# Fitting an antibody to a DUF3263 domain-containing protein

How does a binder cover greasy side chains when acidic ones lie right beside them? This mostly helical site on a DUF3263 domain-containing protein from Pseudoclavibacter mixes the two: its nonpolar groups favor burial, while its carboxylates need water or a polar partner. All structures and effects on binding here are a prediction model's presumably reasonable guesses, not measurements.

Target sequence: MINARARALLEFEAANPGRDLPKLDKIRRLGLTPEGYESRLEQLVADVDVMAEYPELVYRYWNQRRENGSRR

Starting antibody Fv: VH: EVQLVQSGAEVKKPGESLKISCKGSGYIFTEALTGWVRQMPGKGLEWMGIIFAEFNLIRYSPSFQGQVTISADKSITTAYLQWSSLKASDTAMYYCARYELFPGAFKADLWGQGTLVTVSS VL: DIVMTQTPLSSPVTLGQPASISCRSSQSLTRSNGVRQLSWLQQRPGQPPRLLIYEGSKRFSGVPDRFSGSGAGTDFTLKISRVEAEDVGVYYCMQNLVLPNTFGGGTKVEIK

Modelled complex:
């Protein structure tokens, strides 16, 4: 079961893809640093309950990291 | 070509251990999840649990938590379902199923042929 | 856990006639993005389940167009427009919204 704080962060990520300045400003308004936000997101996408409930978000997250890893 | 092949039928006695297998082929095993489903004789389908082998992430149905062990070996693209001590009530058909992570879908789109487990004194 | 209730338990049909199977969930299966996380499975006698319909109404690859799914929220329907002998079996609805995934009790389609 996904708790309410985790769900709020996942809904935010679903509504705000990307890493532009407007998103960074919104993250700071949530009381988070960009680094703290990314760390929490990374933990959430490695959770099977999140994979079941947010499959498109999780798929995009892992797919982007695989593509970037291939370039390196 | 894309398939799940399960280990053969088992006849066991109560108290014995058992590990059955589900080998996936024709797809990237570590990009999918493998689920396990029980079907007792003459009954419907019951979801037991699921594994994401890439990171060894496992979720059990509450009804099966502590009753079975789910595992995987990425190197041979195989998932396992395991009992430490079988009961007669474990007599059932056991299916594995693949879940792919596609945009807009978290679905069981590929099923193994089933492994019949018979546990009797 | 989401409870899935399936009706009827048995659906004897005359060859070539339609069949309709109902599935009701204890809570909405529609995600916030509009995707309906409901699947229909077919299990022919002596065979494993196979996926027929996903996301409430999308036919899976290789599934004949006589199978159609409809519904939203908590109420879903599988229809077979003209039942053929190969359609004999048990049909299950399955919710894929949350873990544990859960199944309806099954509907046996048989030729009378």
């Amino acid at each position: 079961m996904i708790n309410a704080r985790a769900r709020a962060l996942l809904e935010f990520e679903a509504a705000n893809p990307g890493r532009d300045l407007p998103k960074l400003d919104k993250i700071r308004r949530l009381g988070l640093t960009p680094e703290g936000y990314e760390s929490r997101l990374e933990q959430l996408v490695a959770d099977v309950d999140v994979m079941a409930e947010y499959p498109e978000l999780v798929y995009r997250y892992w797919n982007q990291r695989r593509e970037n890893g291939s370039r390196r | 070509e894309v398939q799940l092949v399960q280990s053969g039928a088992e006849v066991k006695k109560p108290g014995e251990s058992l590990k059955i297998s589900c080998k996936g082929s024709g797809y990237i095993f570590t990009e999918a999840l493998t689920g396990w489903v029980r079907q007792m004789p003459g009954k419907g389908l019951e979801w037991m649990g699921i594994i994401f082998a890439e990171f060894n992430l496992i979720r059990y149905s509450p009804s099966f938590q502590g009753q079975v062990t789910i595992s995987a070996d990425k190197s041979i693209t195989t998932a396992y379902l395991q009992w430490s001590s079988l009961k007669a009530s474990d007599t059932a058909m056991y299916y594995c199923a693949r879940y792919e992570l596609f945009p807009g879908a978290f679905k069981a789109d590929l099923w193994g042929q089933g492994t019949l487990v018979t546990v009797s004194s | 856990d989401i409870v899935m209730t399936q009706t009827p338990l048995s659906s004897p049909v005359t060859l070539g006639q339609p069949a309709s199977i109902s599935c009701r969930s204890s809570q909405s299966l529609t995600r916030s993005n509009g995707v309906r996380q409901l699947s229909w499975l077919q299990q022919r006698p002596g065979q494993p389940p196979r996926l027929l319909i996903y996301e409430g109404s999308k036919r899976f690859s290789g599934v004949p167009d006589r199978f159609s799914g409809s519904g939203a929220g908590t109420d879903f329907t599988l229809k077979i427009s003209r039942v053929e002998a190969e359609d004999v079996g048990v049909y299950y609805c399955m919710q894929n919204l949350v873990l544990p995934n859960t199944f309806g009790g099954g509907t046996k389609v048989e030729i009378k």

Numbering runs sequentially along each chain, not by an antibody scheme. Binder residues are marked VH or VL, and unmarked residues belong to the target. Each design is compared with the parent sequence, the best one so far.

## VH E31R + I50V

What does a charge reversal in CDR-H1 do alongside a shorter side chain in CDR-H2? Predicted affinity stays about the same. VH E31 forms a salt bridge with R66, whereas arginine puts like charges together. VH V50 loses a marginal contact with V48, and VH L33 gains one with M51. These contacts do not readily explain why the reversal is tolerated.

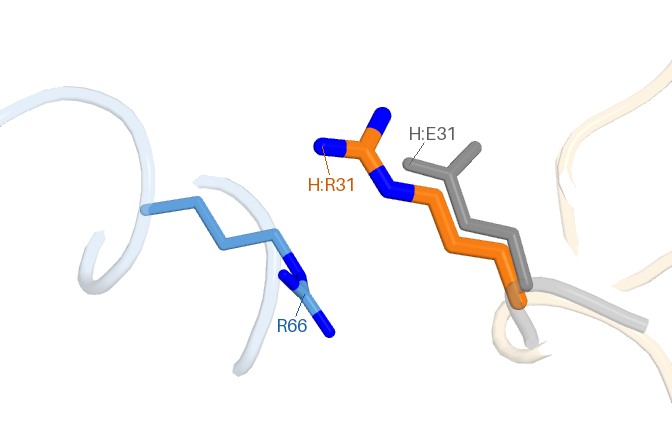
VH E31R beside target R66, with the old side chain gray, the new one orange and target residues blue. Dashes in these pictures mark polar contacts in a single prediction; a bond that most other predictions lack is treated as absent in the text.

## VH F55W + L57N

How does CDR-H2 take a larger ring and an amide? Predicted affinity increases, and this design becomes the parent sequence. VH F55 lies against W62, while its replacement meets A46. VH N57 exchanges leucine's packing against A46 for a hydrogen bond to that residue's backbone. VH L33 also gains V48 and M51, and VH E31 gains W62, though VH F106 loses P55. Added packing and hydrogen bonding may both help, but neither substitution is tested alone.

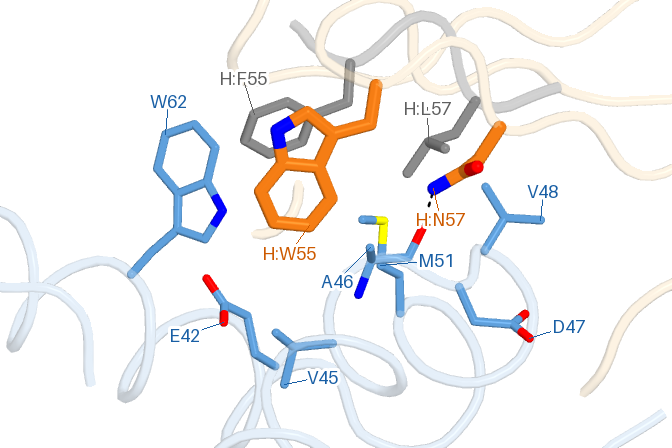
VH F55W + L57N with target residues including A46, V48 and W62.

## VH F106V

Can valine stand in for this CDR-H3 ring? Predicted affinity decreases. VH F106 covers M51 and A52, and the valine variant cannot be placed reliably on the target. A short, branched side chain may fail to reach that nonpolar surface.

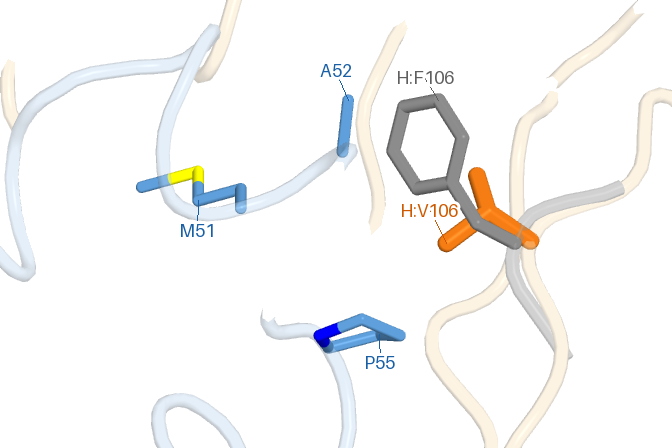
VH F106V with target M51, A52 and P55.

## VH F102Y + VL L97H

What follows from added polarity in both CDR3 loops? There is little change in predicted affinity. VH F102 rests against Y59, which tyrosine only grazes, and VL 97 stays at the fringe of A52 and E53. New contacts from VH W55 to W62 and VH F106 to P55 may offset the looser packing.

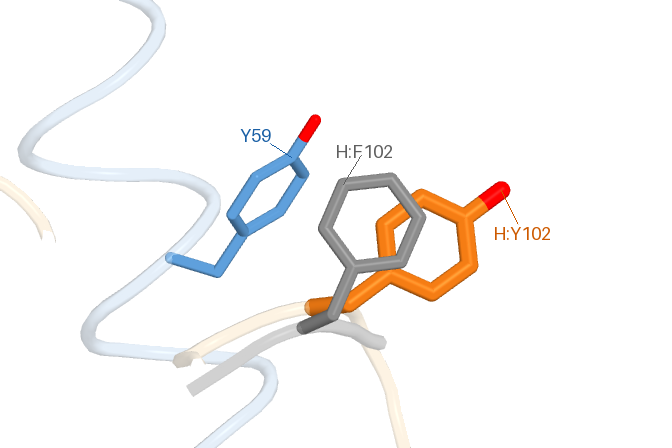
VH F102Y beside target Y59.

## VH F52R + F106H

What if two phenylalanines give way to polar residues? Predicted affinity decreases sharply. Both parent rings contact M51, and VH F106 also meets A52. The variant has no dependable modelled arrangement, so the cost of burying polar groups against methionine is only a plausible explanation, and either substitution could be responsible.

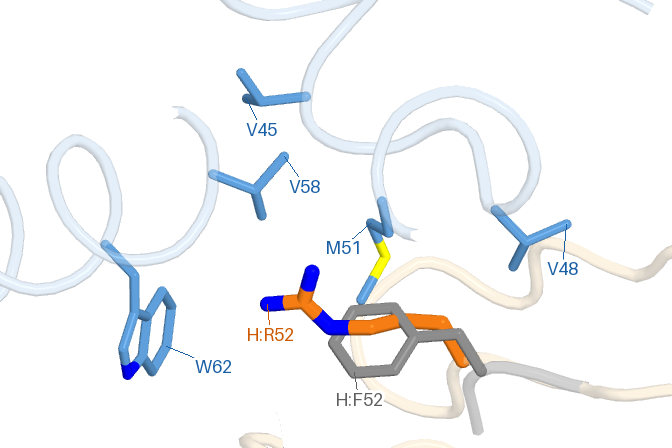
VH F52R with target residues including V48, M51 and W62.

## VL L97Y

Does tyrosine at this CDR-L3 position make a difference? Predicted affinity holds roughly level. Like leucine, it only brushes A52 and E53. A few contacts shift elsewhere, but the ring adds no firm contact of its own.

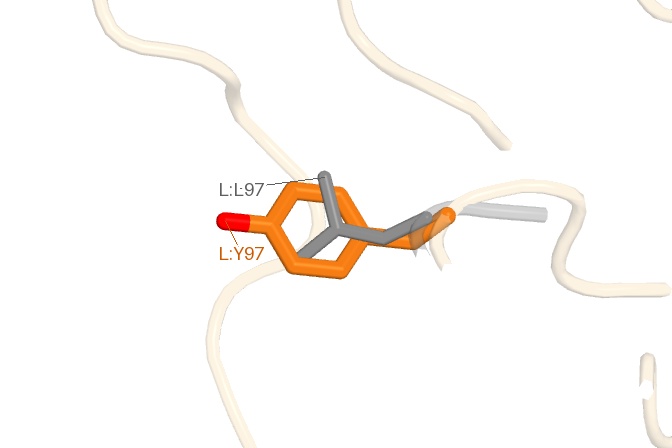
VL L97Y, with no target residue near enough to draw.

## VH F52N + A105Q

How do two new amides fare? They increase predicted affinity, and both enter the parent sequence. VH N52 keeps the ring's contact with M51 and takes over the hydrogen bond to the A46 backbone. VH N57 now bonds to the V48 backbone and lies against D47, while VH F106 regains P55. Since VH 105 only skims P55 before and after, the paired backbone bonds are the likelier cause, though this design does not separate the substitutions.

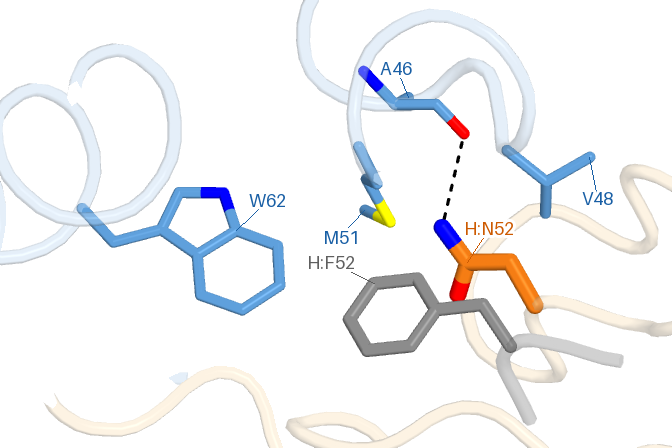
VH F52N with target A46, V48, M51 and W62.

## VH F102T

What happens when threonine replaces this ring? The result is a decrease in predicted affinity. Contact with Y59 becomes marginal, and VH N52 loses M51. Tyrosine also loosened the Y59 contact without a net cost, so side-chain bulk or aromatic character may matter more than that particular contact.

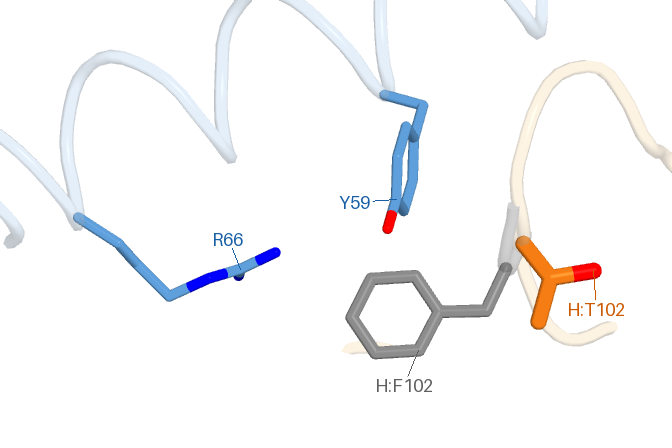
VH F102T with target Y59 and R66.

## VH F106W

How does a larger aromatic suit this position? Predicted affinity decreases. Phenylalanine touches M51, A52 and P55; tryptophan keeps only M51, adding a hydrogen bond to its backbone. VH L101 shifts from M51 toward V58 and Y59, and VL R31 loses a salt bridge with E56. The indole may be too bulky to sit here without disturbing its neighbors.

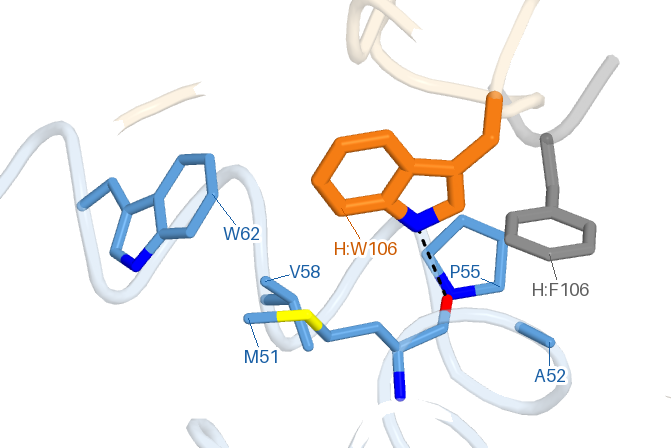
VH F106W with target residues including M51, A52 and P55.

## VH L33D + VL R31K

What comes of an acid in CDR-H1 and a different base in CDR-L1? Predicted affinity decreases steeply. In the parent sequence, VH L33 covers V48 and M51, while VL R31 meets P55 and pairs with E56. The variant's placement is uncertain. Burying aspartate is probably costly, and lysine offers fewer hydrogen bonds than arginine, but their effects cannot be separated.

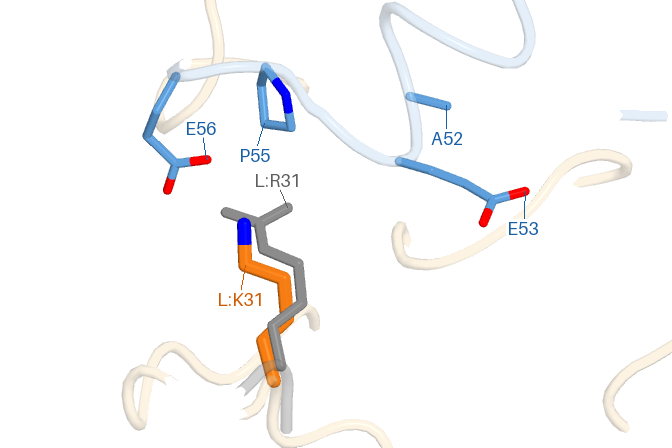
VL R31K, laid onto the parent's pose, with target A52, E53, P55 and E56.

## VH F102W + F106W

How does CDR-H3 respond to two tryptophans? A large decrease in predicted affinity follows. VH W102 retains Y59, while VH W106 contacts M51 and P55 and bonds to the M51 backbone, but loses A52. The loss exceeds that of VH F106W alone, suggesting that the second indole adds a cost here, although the contacts do not show why.

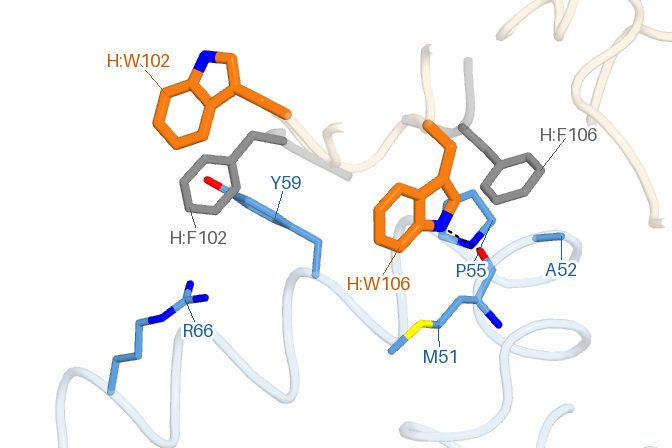
VH F102W + F106W with target M51, A52, P55, Y59 and R66.

## VH N52V

What if a small hydrophobe replaces the amide? Predicted affinity decreases greatly. Valine nestles against V48 and M51, but its side chain cannot hydrogen-bond to the A46 backbone. VH N57 returns to A46, giving up its bond to V48 and its contact with D47. This supports the idea that the two asparagines work as a pair.

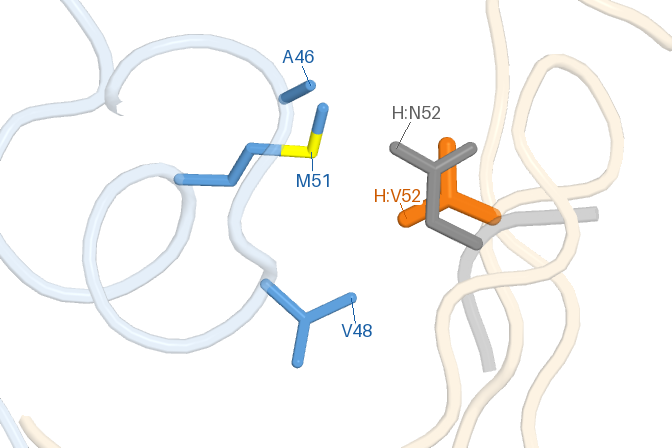
VH N52V with target A46, V48 and M51.

## VH F106L

How does leucine compare with phenylalanine here? Predicted affinity increases, and the parent sequence takes on this substitution. Leucine keeps M51 and A52 while releasing P55. VH L101 extends to V58 and Y59 without leaving M51, and VH P103 gains a backbone-to-backbone hydrogen bond with E56. Lost are the VL R31 salt bridge and the contacts of VH N52 with M51 and VH F102 with Y59. Longer than valine and slimmer than the rings, leucine may let the loop settle more snugly.

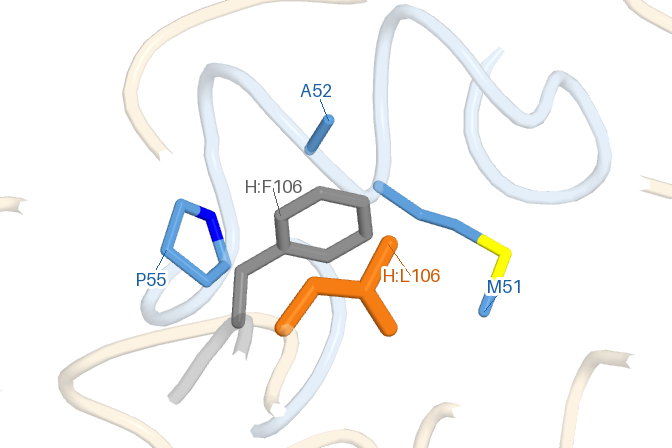
VH F106L with target M51, A52 and P55.

## VH R59L + L101I

What is the effect of removing a charge and moving a methyl branch? Predicted affinity decreases markedly. VH R59 forms a salt bridge with D49, whereas leucine contacts V48 instead. VH I101 keeps the same partners as before: M51, P55, V58 and Y59. The lost charge pair is the more visible suspect, though isoleucine's shape may contribute.

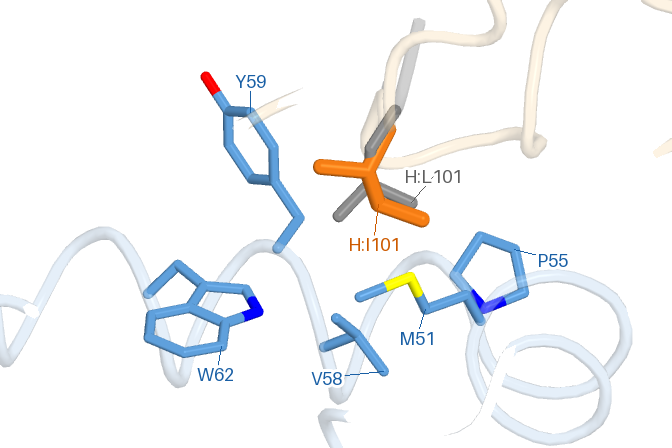
VH L101I with target M51, P55, V58, Y59 and W62.

## VL L99K

Does lysine suit a position beside acidic D49? It brings a large decrease in predicted affinity. VL L99 touches D49 but also covers nonpolar V48 and A52. No reliable complex emerges for the variant; presumably, burying a charge there costs more than the nearby acid repays.

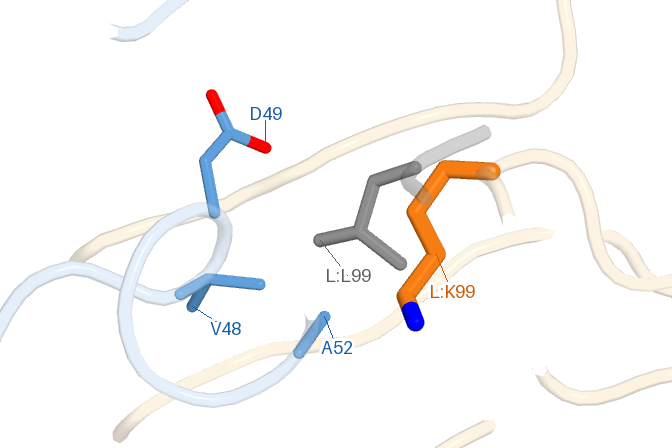
VL L99K with target V48, D49 and A52.

## VH N57D + Q105I

What if one amide becomes an acid and another a hydrophobe? Predicted affinity decreases strongly. VH N57 lies against D47 and V48 and bonds to the V48 backbone, while VH Q105 hardly reaches P55. Aspartate lacks the amide's hydrogen-bond donor and could repel D47. With the variant's geometry unresolved and both positions changed, that explanation is tentative.

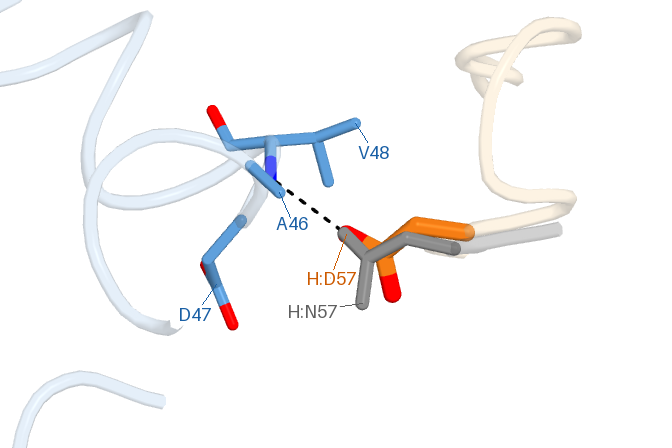
VH N57D with target A46, D47 and V48.

## VH W55Y + R59Y

How do two tyrosines perform in CDR-H2? They decrease predicted affinity by a wide margin. VH Y55 preserves the contact with A46, and VH Y59 touches D49 but cannot form arginine's salt bridge. Both designs lacking that bridge fare much worse, which suggests it matters, though each carries a second substitution.

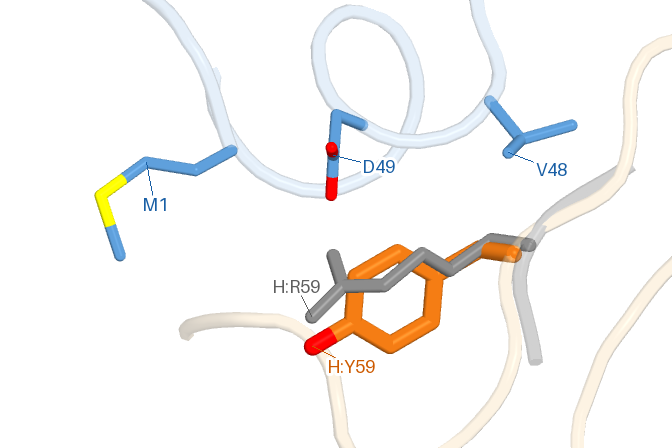
VH R59Y with target M1, V48 and D49.

## VL L97F

What does phenylalanine do in place of this leucine? Predicted affinity is essentially unchanged. Either side chain makes only glancing contact with A52 and E53. Together with the histidine and tyrosine designs, this suggests a tolerant position at the interface's edge.

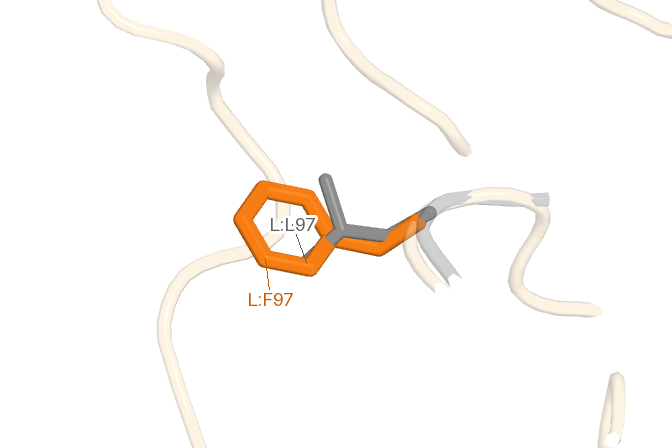
VL L97F, with no target residue close enough to show.

## The resulting design

The best design carries VH F52N + F55W + L57N + A105Q + F106L with VL unchanged, and its predicted affinity is far higher than that of the start. Its interface is modelled with moderate confidence.

Final sequences: VH: EVQLVQSGAEVKKPGESLKISCKGSGYIFTEALTGWVRQMPGKGLEWMGIINAEWNNIRYSPSFQGQVTISADKSITTAYLQWSSLKASDTAMYYCARYELFPGQLKADLWGQGTLVTVSS VL: DIVMTQTPLSSPVTLGQPASISCRSSQSLTRSNGVRQLSWLQQRPGQPPRLLIYEGSKRFSGVPDRFSGSGAGTDFTLKISRVEAEDVGVYYCMQNLVLPNTFGGGTKVEIK

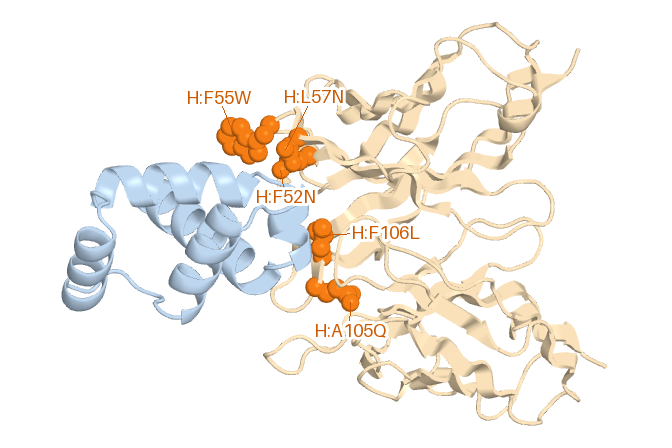
The whole final complex, with the target pale blue, the binder pale orange and side chains that differ from the start as orange spheres.

## What this target wants from a binder

The predictions favor aliphatic cover over the nonpolar surface. VH L33, VH I50, VH L106 and VL L99 share V48, M51 and A52, while VH L101 spans M51, P55, V58 and Y59. Fit appears to matter at VH 106, where leucine ranks above phenylalanine, and both valine and tryptophan rank below it.

Around that core, they favor well-placed polar groups: neutral amides at VH 52 and VH 57 for the A46 and V48 backbone, and arginine at VH 59 for D49. VH W55 rests against A46, the VH P103 backbone bonds to that of E56, and VL R31 bonds to the backbone of A52 and E53.

They argue against lysine at VL 99, valine at VH 52 and threonine at VH 102. Paired substitutions also caution, less directly, against aspartate at VH 33 or VH 57, arginine at VH 52, and loss of VH R59. VL 97 accepts several rings, with no predicted gain.